The target is a DUF3231 family protein from Bacillales. Its binding site is a mostly helical surface where nonpolar side chains lie among polar and charged ones.

Target sequence: MNLFEVMKDAFGPFMDGDKKPLHVGEVMNLWFYLHGTEQTLRYDQHAYNLAQDPELKEKIADIIENVHRPMINELTQFFKDEGIPLPDVGAEKVVGEFKALPEGARMNDEEIANLIAYNLVVGITSATRGITESVRSDVGYLFAKYHMMKITFSLTLKTLMQEKGWLRVPPYYITGKE

Starting minibinder, 67 residues: SNSDRERETKILGALALMATAALIALSKEPSISDKQVQRFMRRLVKAMDNRDIDKVRAILAEIESKL

Here is the predicted structure of the unmutated complex.
């Protein structure tokens, strides 16, 4: 009896051409990631309607169409295939005119960029947890790909923020001898 | 087969992590624009979605040549 036949005998129900069941941690990480990404997409859409700088609008359109929407579409299909219930989400935001908004209800371009950057930190950190807690290779792969996509976007967003003077750099550590 | 697909999935996961490091390094190159970095990322995502491991490796080699 070779090693493959021993494994087949010991793990037959899980190795009979089917994937292992998801563990509860994988379900939790996937569910919150899809929910969080859906929420962030709606924030990005709102931000797109408010942003005035053309380069920032281009970055926001890019994160919507080339980062968040592909993730949502892929995860939604994954949930359907695995039988995971989809999170409830609000309606997507339509492109609209915001000229009548009170000034205090608006975010300026700097505030928008910093909010997107913060949400990327949350998404990157969540993907890292998804990678390290995964047992199924398909779950680990999904989070590794999303991690790659969000890190890459965060770096190019940071460059734009530096060029525009929107990046909030903490004070440099200088010993207080003076 | 399921065994081959599982092996490919593990390789794609590893390549995504390697690609992360490559894209970080590329973003620091003065001659490389942020639009180019984003284009490399999108090319990697497309190749990964097609499960084209040889193409992923080729794109990573192209990135390396620019460092």
């Amino acid at each position: 009896m070779n090693l493959f036949e021993v494994m087949k005998d010991a793990f037959g129900p899980f190795m009979d051409g089917d994937k292992k069941p998801l563990h509860v941690g994988e379900v939790m990480n996937l569910w919150f990631y899809l929910h969080g990404t859906e929420q962030t997409l709606r924030y990005d859409q709102h931000a797109y309607n408010l942003a005035q700088d053309p380069e920032l609008k281009e970055k926001i359109a890019d994160i919507i169409e080339n980062v968040h929407r592909p993730m949502i579409n892929e995860l939604t299909q994954f949930f359907k295939d695995e039988g995971i219930p989809l999170p409830d989400v609000g309606a997507e935001k339509v492109v609209g005119e915001f000229k009548a908004l009170p000034e205090g209800a608006r975010m300026n371009d700097e505030e928008i960029a910093n909010l997107i950057a913060y949400n990327l930190v949350v998404g990157i950190t969540s993907a890292t947890r998804g990678i390290t807690e995964s047992v199924r290779s398909d779950v680990g792969y999904l989070f590794a790909k999303y991690h790659m996509m969000k890190i890459t976007f965060s770096l190019t967003l940071k460059t734009l923020m530096q060029e525009k003077g929107w990046l909030r750099v903490p004070p440099y550590y200088i010993t207080g001898k003076e | 087969s399921n065994s081959d697909r599982e092996r490919e999935t593990k390789i794609l996961g590893a390549l995504a992590l390697m690609a992360t490091a490559a894209l970080i390094a590329l973003s620091k190159e003065p001659s490389i624009s942020d639009k180019q970095v984003q284009r490399f990322m999108r090319r990697l995502v497309k190749a990964m979605d097609n499960r084209d491991i040889d193409k992923v490796r080729a794109i990573l080699a192209e990135i390396e040549s620019k460092l």

The binder meets the site with its first two helices. All structures and outcomes here come from computational prediction, not measurement. Each candidate is made from the best design so far, called the template, and compared with it. Replacements carry forward only when a candidate becomes the template.

Problem: Does Asp34 to Tyr make the binder bind the target better?

Solution: No, predicted binding stays about the same. Asp34, in helix 2, touches target Thr156 and hydrogen-bonds to target Thr159. Tyrosine gives up that bond but also reaches target Lys59 and Leu160, so wider packing may offset the loss.

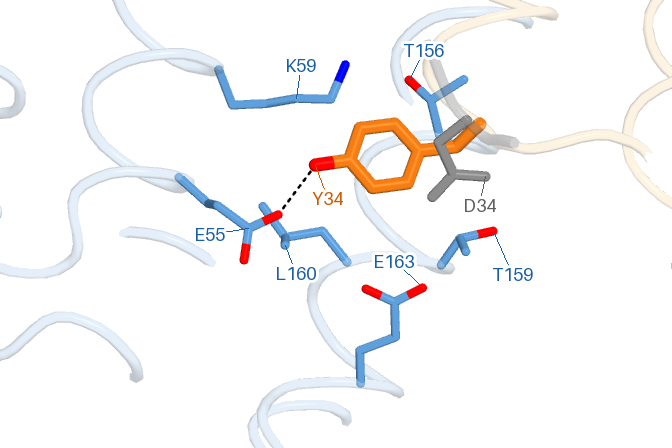
Asp34 to Tyr, with the old side chain gray, the new one orange, and target residues including Lys59, Thr156, Thr159 and Leu160 blue. In every panel, a dashed line is a polar contact in that particular model; the text follows the consensus of the predictions, so the two can differ.

Problem: Does Thr20 to Val hurt binding?

Solution: Yes, predicted binding suffers badly. This helix 1 position shifts from target Ile151 to target His147 and Met148. Valine is close to threonine in size but has a methyl in place of the hydroxyl, suggesting that the polar group or the exact fit matters.

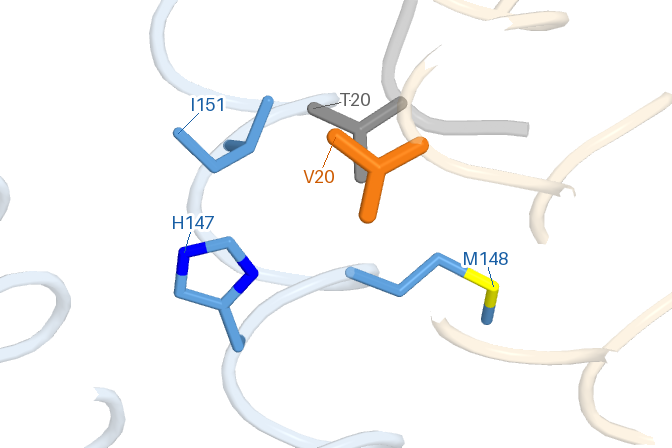
Thr20 to Val, with target His147, Met148 and Ile151.

Problem: In which direction do Gly13 to Arg, Ala16 to Ser, Val37 to Ala and Val45 to Ser together shift affinity?

Solution: Downward; predicted affinity drops steeply. In helix 1, Arg13 adds bulk against target Ser137, Gly140 and Tyr141, while Ser16 stays on target Ala144. In helix 2, the smaller Ala37 and Ser45 largely withdraw from target Thr156 and Met149, respectively. Crowding or lost nonpolar packing could be responsible, but no replacement can be singled out.

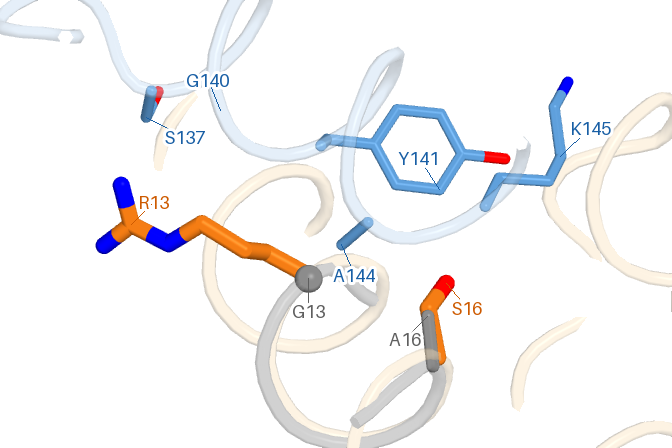
Gly13 to Arg and Ala16 to Ser, with target Ser137, Gly140, Tyr141 and Ala144.

Problem: Lys10 to Glu would impair recognition of the target. True?

Solution: Not true; recognition is predicted to improve, and this candidate becomes the template. Lys10, in helix 1, rests against target Ser137, whereas glutamate only grazes it. Binder Thr9 gains contact with target Tyr141. These small shifts do not clearly explain the benefit.

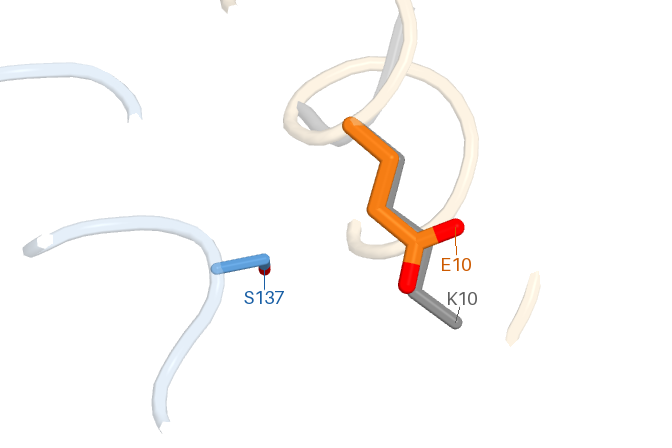
Lys10 to Glu, with target Ser137.

Problem: Do Ser1 to Arg, Asn2 to Arg, Leu12 to Met and Leu17 to Phe improve binding?

Solution: No, modelled binding is far worse. The arginines at the binder's tip scarcely engage the target. Along helix 1, Met12 remains against target Tyr141, and Phe17 keeps target Ala144 while reaching target Ile131. The backbone hydrogen bond from binder Met48 to target Tyr141 disappears, which may contribute.

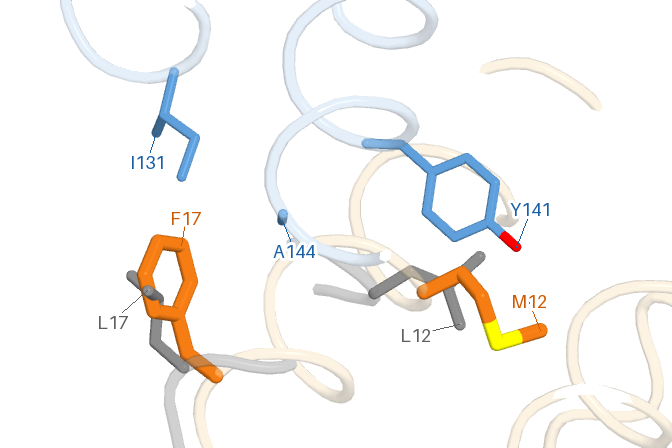
Leu17 to Phe and Leu12 to Met, with target Ile131, Tyr141 and Ala144.

Problem: Do Ser33 to Thr, Asp34 to Ser, Arg39 to Glu and Met41 to Asn hurt binding?

Solution: No, they are predicted to help, and all four enter the template. Loop position 33 and helix 2 position 39 have no lasting target contact before or after. Ser34 keeps target Thr156 but leaves Thr159, and Asn41 keeps target Thr152 but leaves Met149. Binder Gln38 switches its hydrogen bond from target Thr156 to Asp62, while target Met148 gains binder Leu44 and loses binder Ala19. Shorter side chains may let helix 2 settle differently, though the credit belongs to the group.

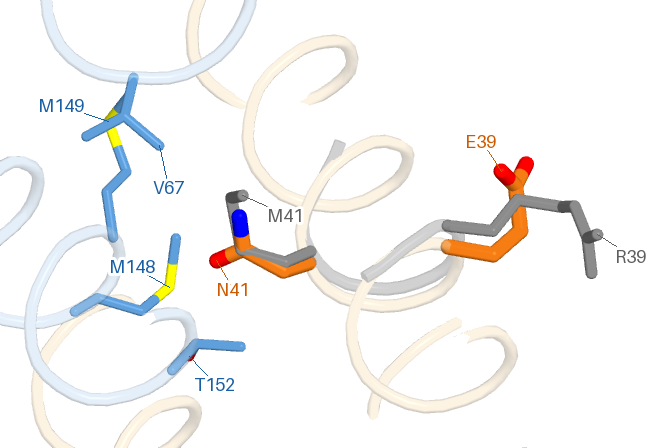
Met41 to Asn and Arg39 to Glu, with target Val67, Met148, Met149 and Thr152.

Problem: Which way does Leu12 to Phe shift affinity?

Solution: Downward; computed affinity falls sharply. The ring contacts target Tyr141, as leucine does, but binder Met48 loses its backbone hydrogen bond to that tyrosine, and binder Leu44 leaves target Met148. A new bond from binder Asp49 to the tyrosine apparently cannot compensate.

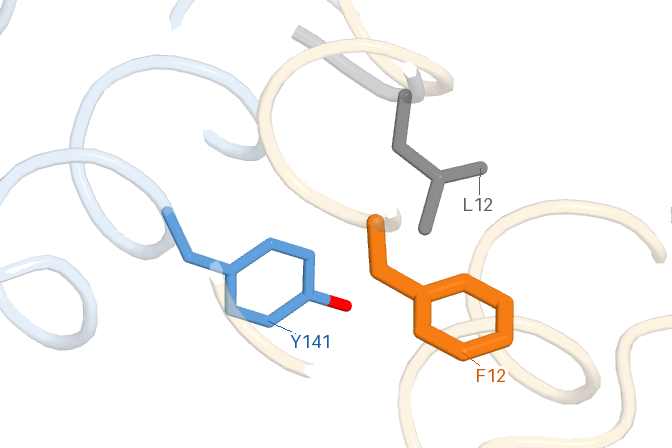
Leu12 to Phe, with target Tyr141.

Problem: Met18 to Gln would impair recognition. True?

Solution: Not true; predicted recognition improves, and Gln18 joins the template. This helix 1 position becomes more polar, but neither side chain makes sustained contact with the target, so the contacts leave the gain unexplained.

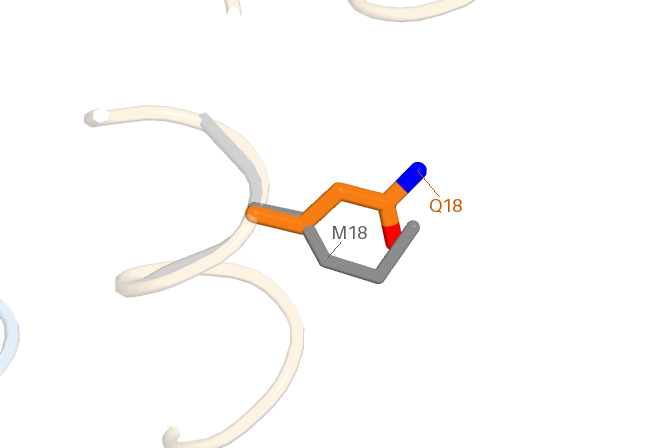
Met18 to Gln, with no target residue near enough to draw.

Problem: Do Leu12 to Asn, Gly13 to Asp, Leu23 to Ile and Val45 to Glu strengthen binding?

Solution: No, predicted binding is much weaker. In the template, Leu12, Leu23 and Val45 lie against target Tyr141, Met148 and Met149, respectively, and Gly13 skims target Tyr141 and Ala144. The candidate cannot be placed reliably, so its contacts are unknown. Polar and charged groups may be costly on these largely nonpolar surfaces.

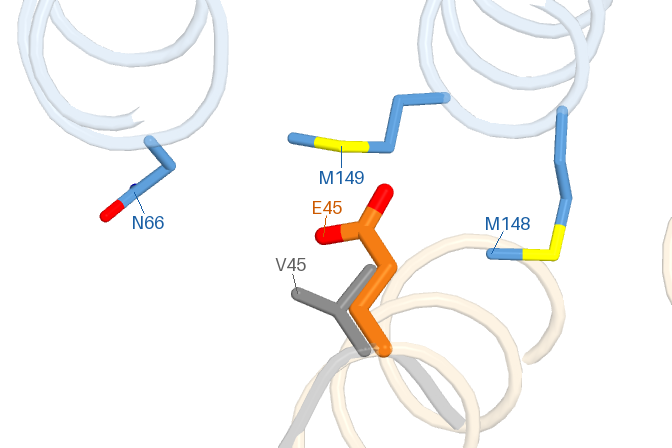
Val45 to Glu, laid onto the template's pose, with target Asn66, Met148 and Met149.

Problem: Does Glu10 to Asp hurt binding?

Solution: No, modelled binding is essentially unchanged. The shorter acid turns a simple contact with target Ser137 into a hydrogen bond, while binder Glu6 loses its own bond to that serine. The exchange seems even.

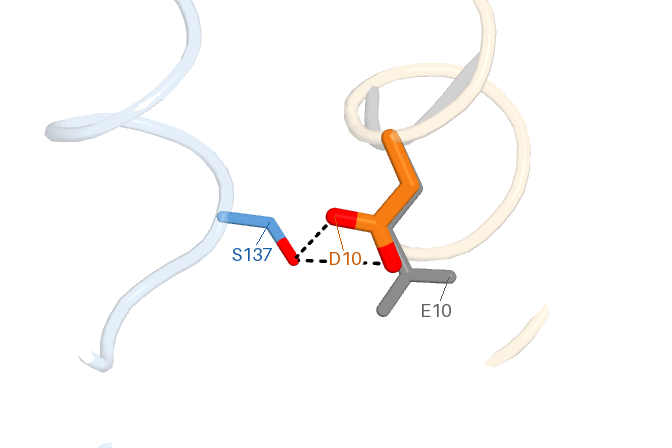
Glu10 to Asp, with target Ser137.

Problem: In which direction do Glu10 to Asp, Thr20 to Gly, Leu44 to Tyr and Asp49 to Gln move affinity?

Solution: Downward; a large drop is predicted. The template's Thr20 touches target Ile151, its Leu44 touches target Met148, and its Asp49 forms a salt bridge with target Lys145. The new complex is too uncertain to show what replaces these contacts. Asp10 is tolerated alone, so suspicion falls on the others: glycine can loosen a helix, tyrosine adds bulk, and glutamine removes a charge.

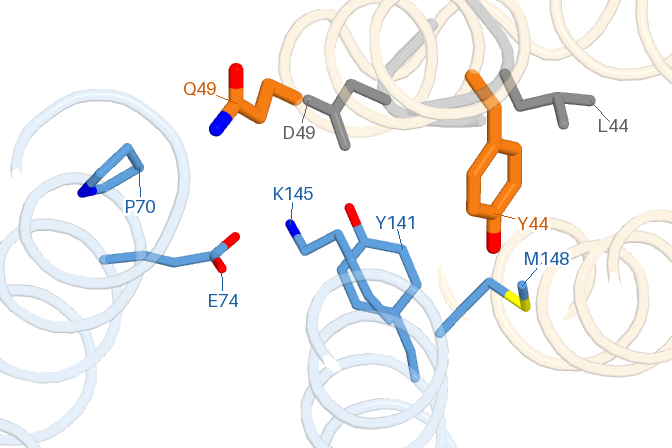
Asp49 to Gln and Leu44 to Tyr, with target Glu74, Tyr141, Lys145 and Met148.

Problem: Leu12 to Tyr would impair recognition. True?

Solution: True, predicted recognition is severely impaired. Tyr12 still meets target Tyr141, but binder Met48 loses its backbone hydrogen bond there, as in the candidates carrying Met12 and Phe12. Leucine's compact nonpolar shape may be what lets packing and bonding coexist.

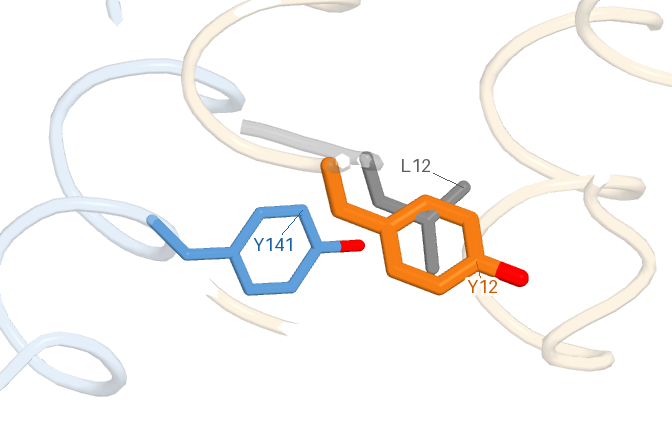
Leu12 to Tyr, with target Tyr141.

Problem: Does Glu10 to Lys make binding better?

Solution: No, computed binding stays about level. Both side chains rest against target Ser137. Restoring the original lysine has no clear cost, so glutamate's earlier advantage may depend on the surrounding sequence.

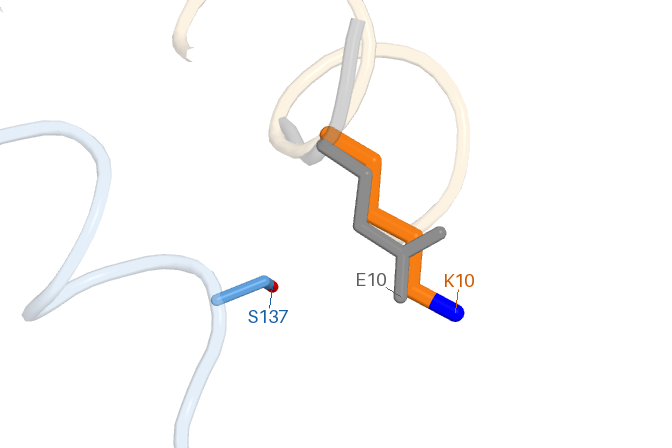
Glu10 to Lys, with target Ser137.

Problem: Does Thr9 to Asp weaken binding?

Solution: No, predicted binding hardly changes. Thr9, in helix 1, touches target Ser137, Asp138 and Tyr141. Aspartate leaves the tyrosine and hydrogen-bonds to target Ser137 and the backbone of target Asp138. Binder Glu6 loses its bond to the serine, so gains and losses may cancel.

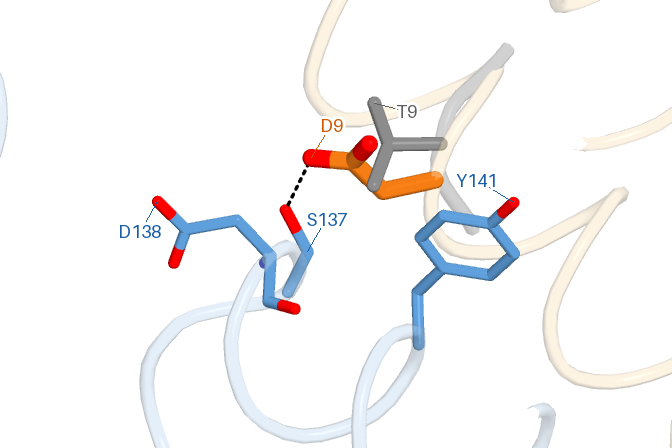
Thr9 to Asp, with target Ser137, Asp138 and Tyr141.

Problem: Which way does Leu17 to Ile move affinity?

Solution: Neither way; affinity is expected to stay similar. Isoleucine, nonpolar and the same size, preserves the contact with target Ala144. Binder Lys35 gains a salt bridge to target Glu58, and binder Gln38 a hydrogen bond to target Thr156, without evident benefit.

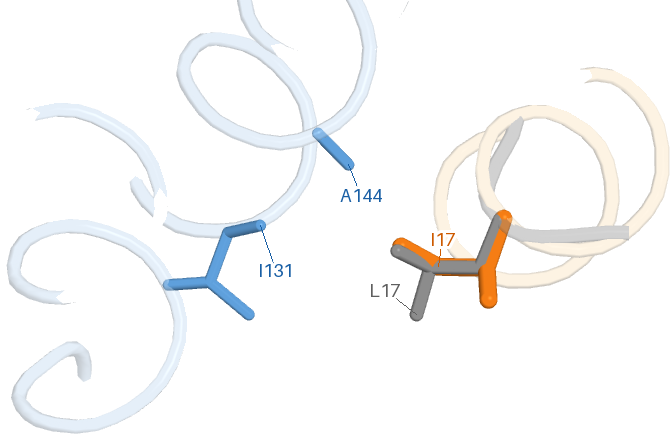
Leu17 to Ile, with target Ile131 and Ala144.

Problem: Asp49 to Asn would impair recognition. True?

Solution: Not true; modelled recognition holds steady. Asp49, in helix 2, pairs with target Lys145 but sits near the like charge of target Glu74. Neutral asparagine hydrogen-bonds to the lysine instead, plausibly trading some attraction for less repulsion.

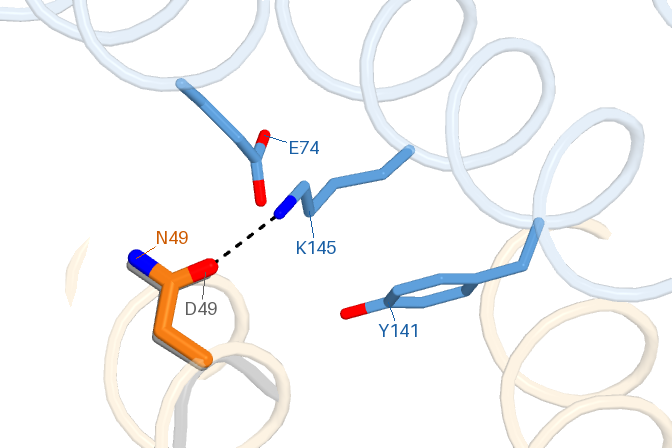
Asp49 to Asn, with target Glu74, Tyr141 and Lys145.

The best design overall carries Lys10 to Glu, Met18 to Gln, Ser33 to Thr, Asp34 to Ser, Arg39 to Glu and Met41 to Asn. It is predicted to bind far better than the starting design, and its interface is modelled with confidence.

Final sequence: SNSDRERETEILGALALQATAALIALSKEPSITSKQVQEFNRRLVKAMDNRDIDKVRAILAEIESKL

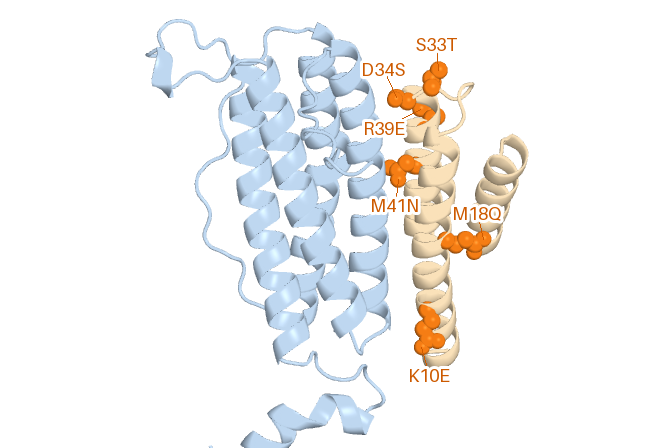
The final complex, with the target pale blue, the binder pale orange, and side chains that differ from the start as orange spheres.

On helix 1, the predictions most clearly favor Leu12 against target Tyr141 and Thr20 against target Ile151. Around them, the best design keeps a tiny Gly13, places Ala16 and Leu17 on target Ala144, and covers target Met148, Ile151 and Leu155 with nonpolar Leu23 and Ile24. Positions 9 and 10, beside target Ser137, accept more than one polar side chain.

On helix 2, the favored design sets nonpolar Val37 on target Thr156, and Leu44, Val45 and Met48 over target Met148 and Met149, preserving the backbone bond from Met48 to target Tyr141. Polar Ser34, Gln38 and Asn41 face target Thr152 and Thr156, Arg42 pairs with target Asp62, and either aspartate or asparagine at position 49 suits target Lys145. Away from direct contact, glutamine is preferred to methionine at binder position 18.

The predictions argue against aromatic rings at binder position 12 and valine at 20. Less certainly, because the replacements come in groups, they discourage enlarging Gly13 or swapping nonpolar contacts such as Val45 for polar ones. They favor preserving the close fit over simply adding contacts.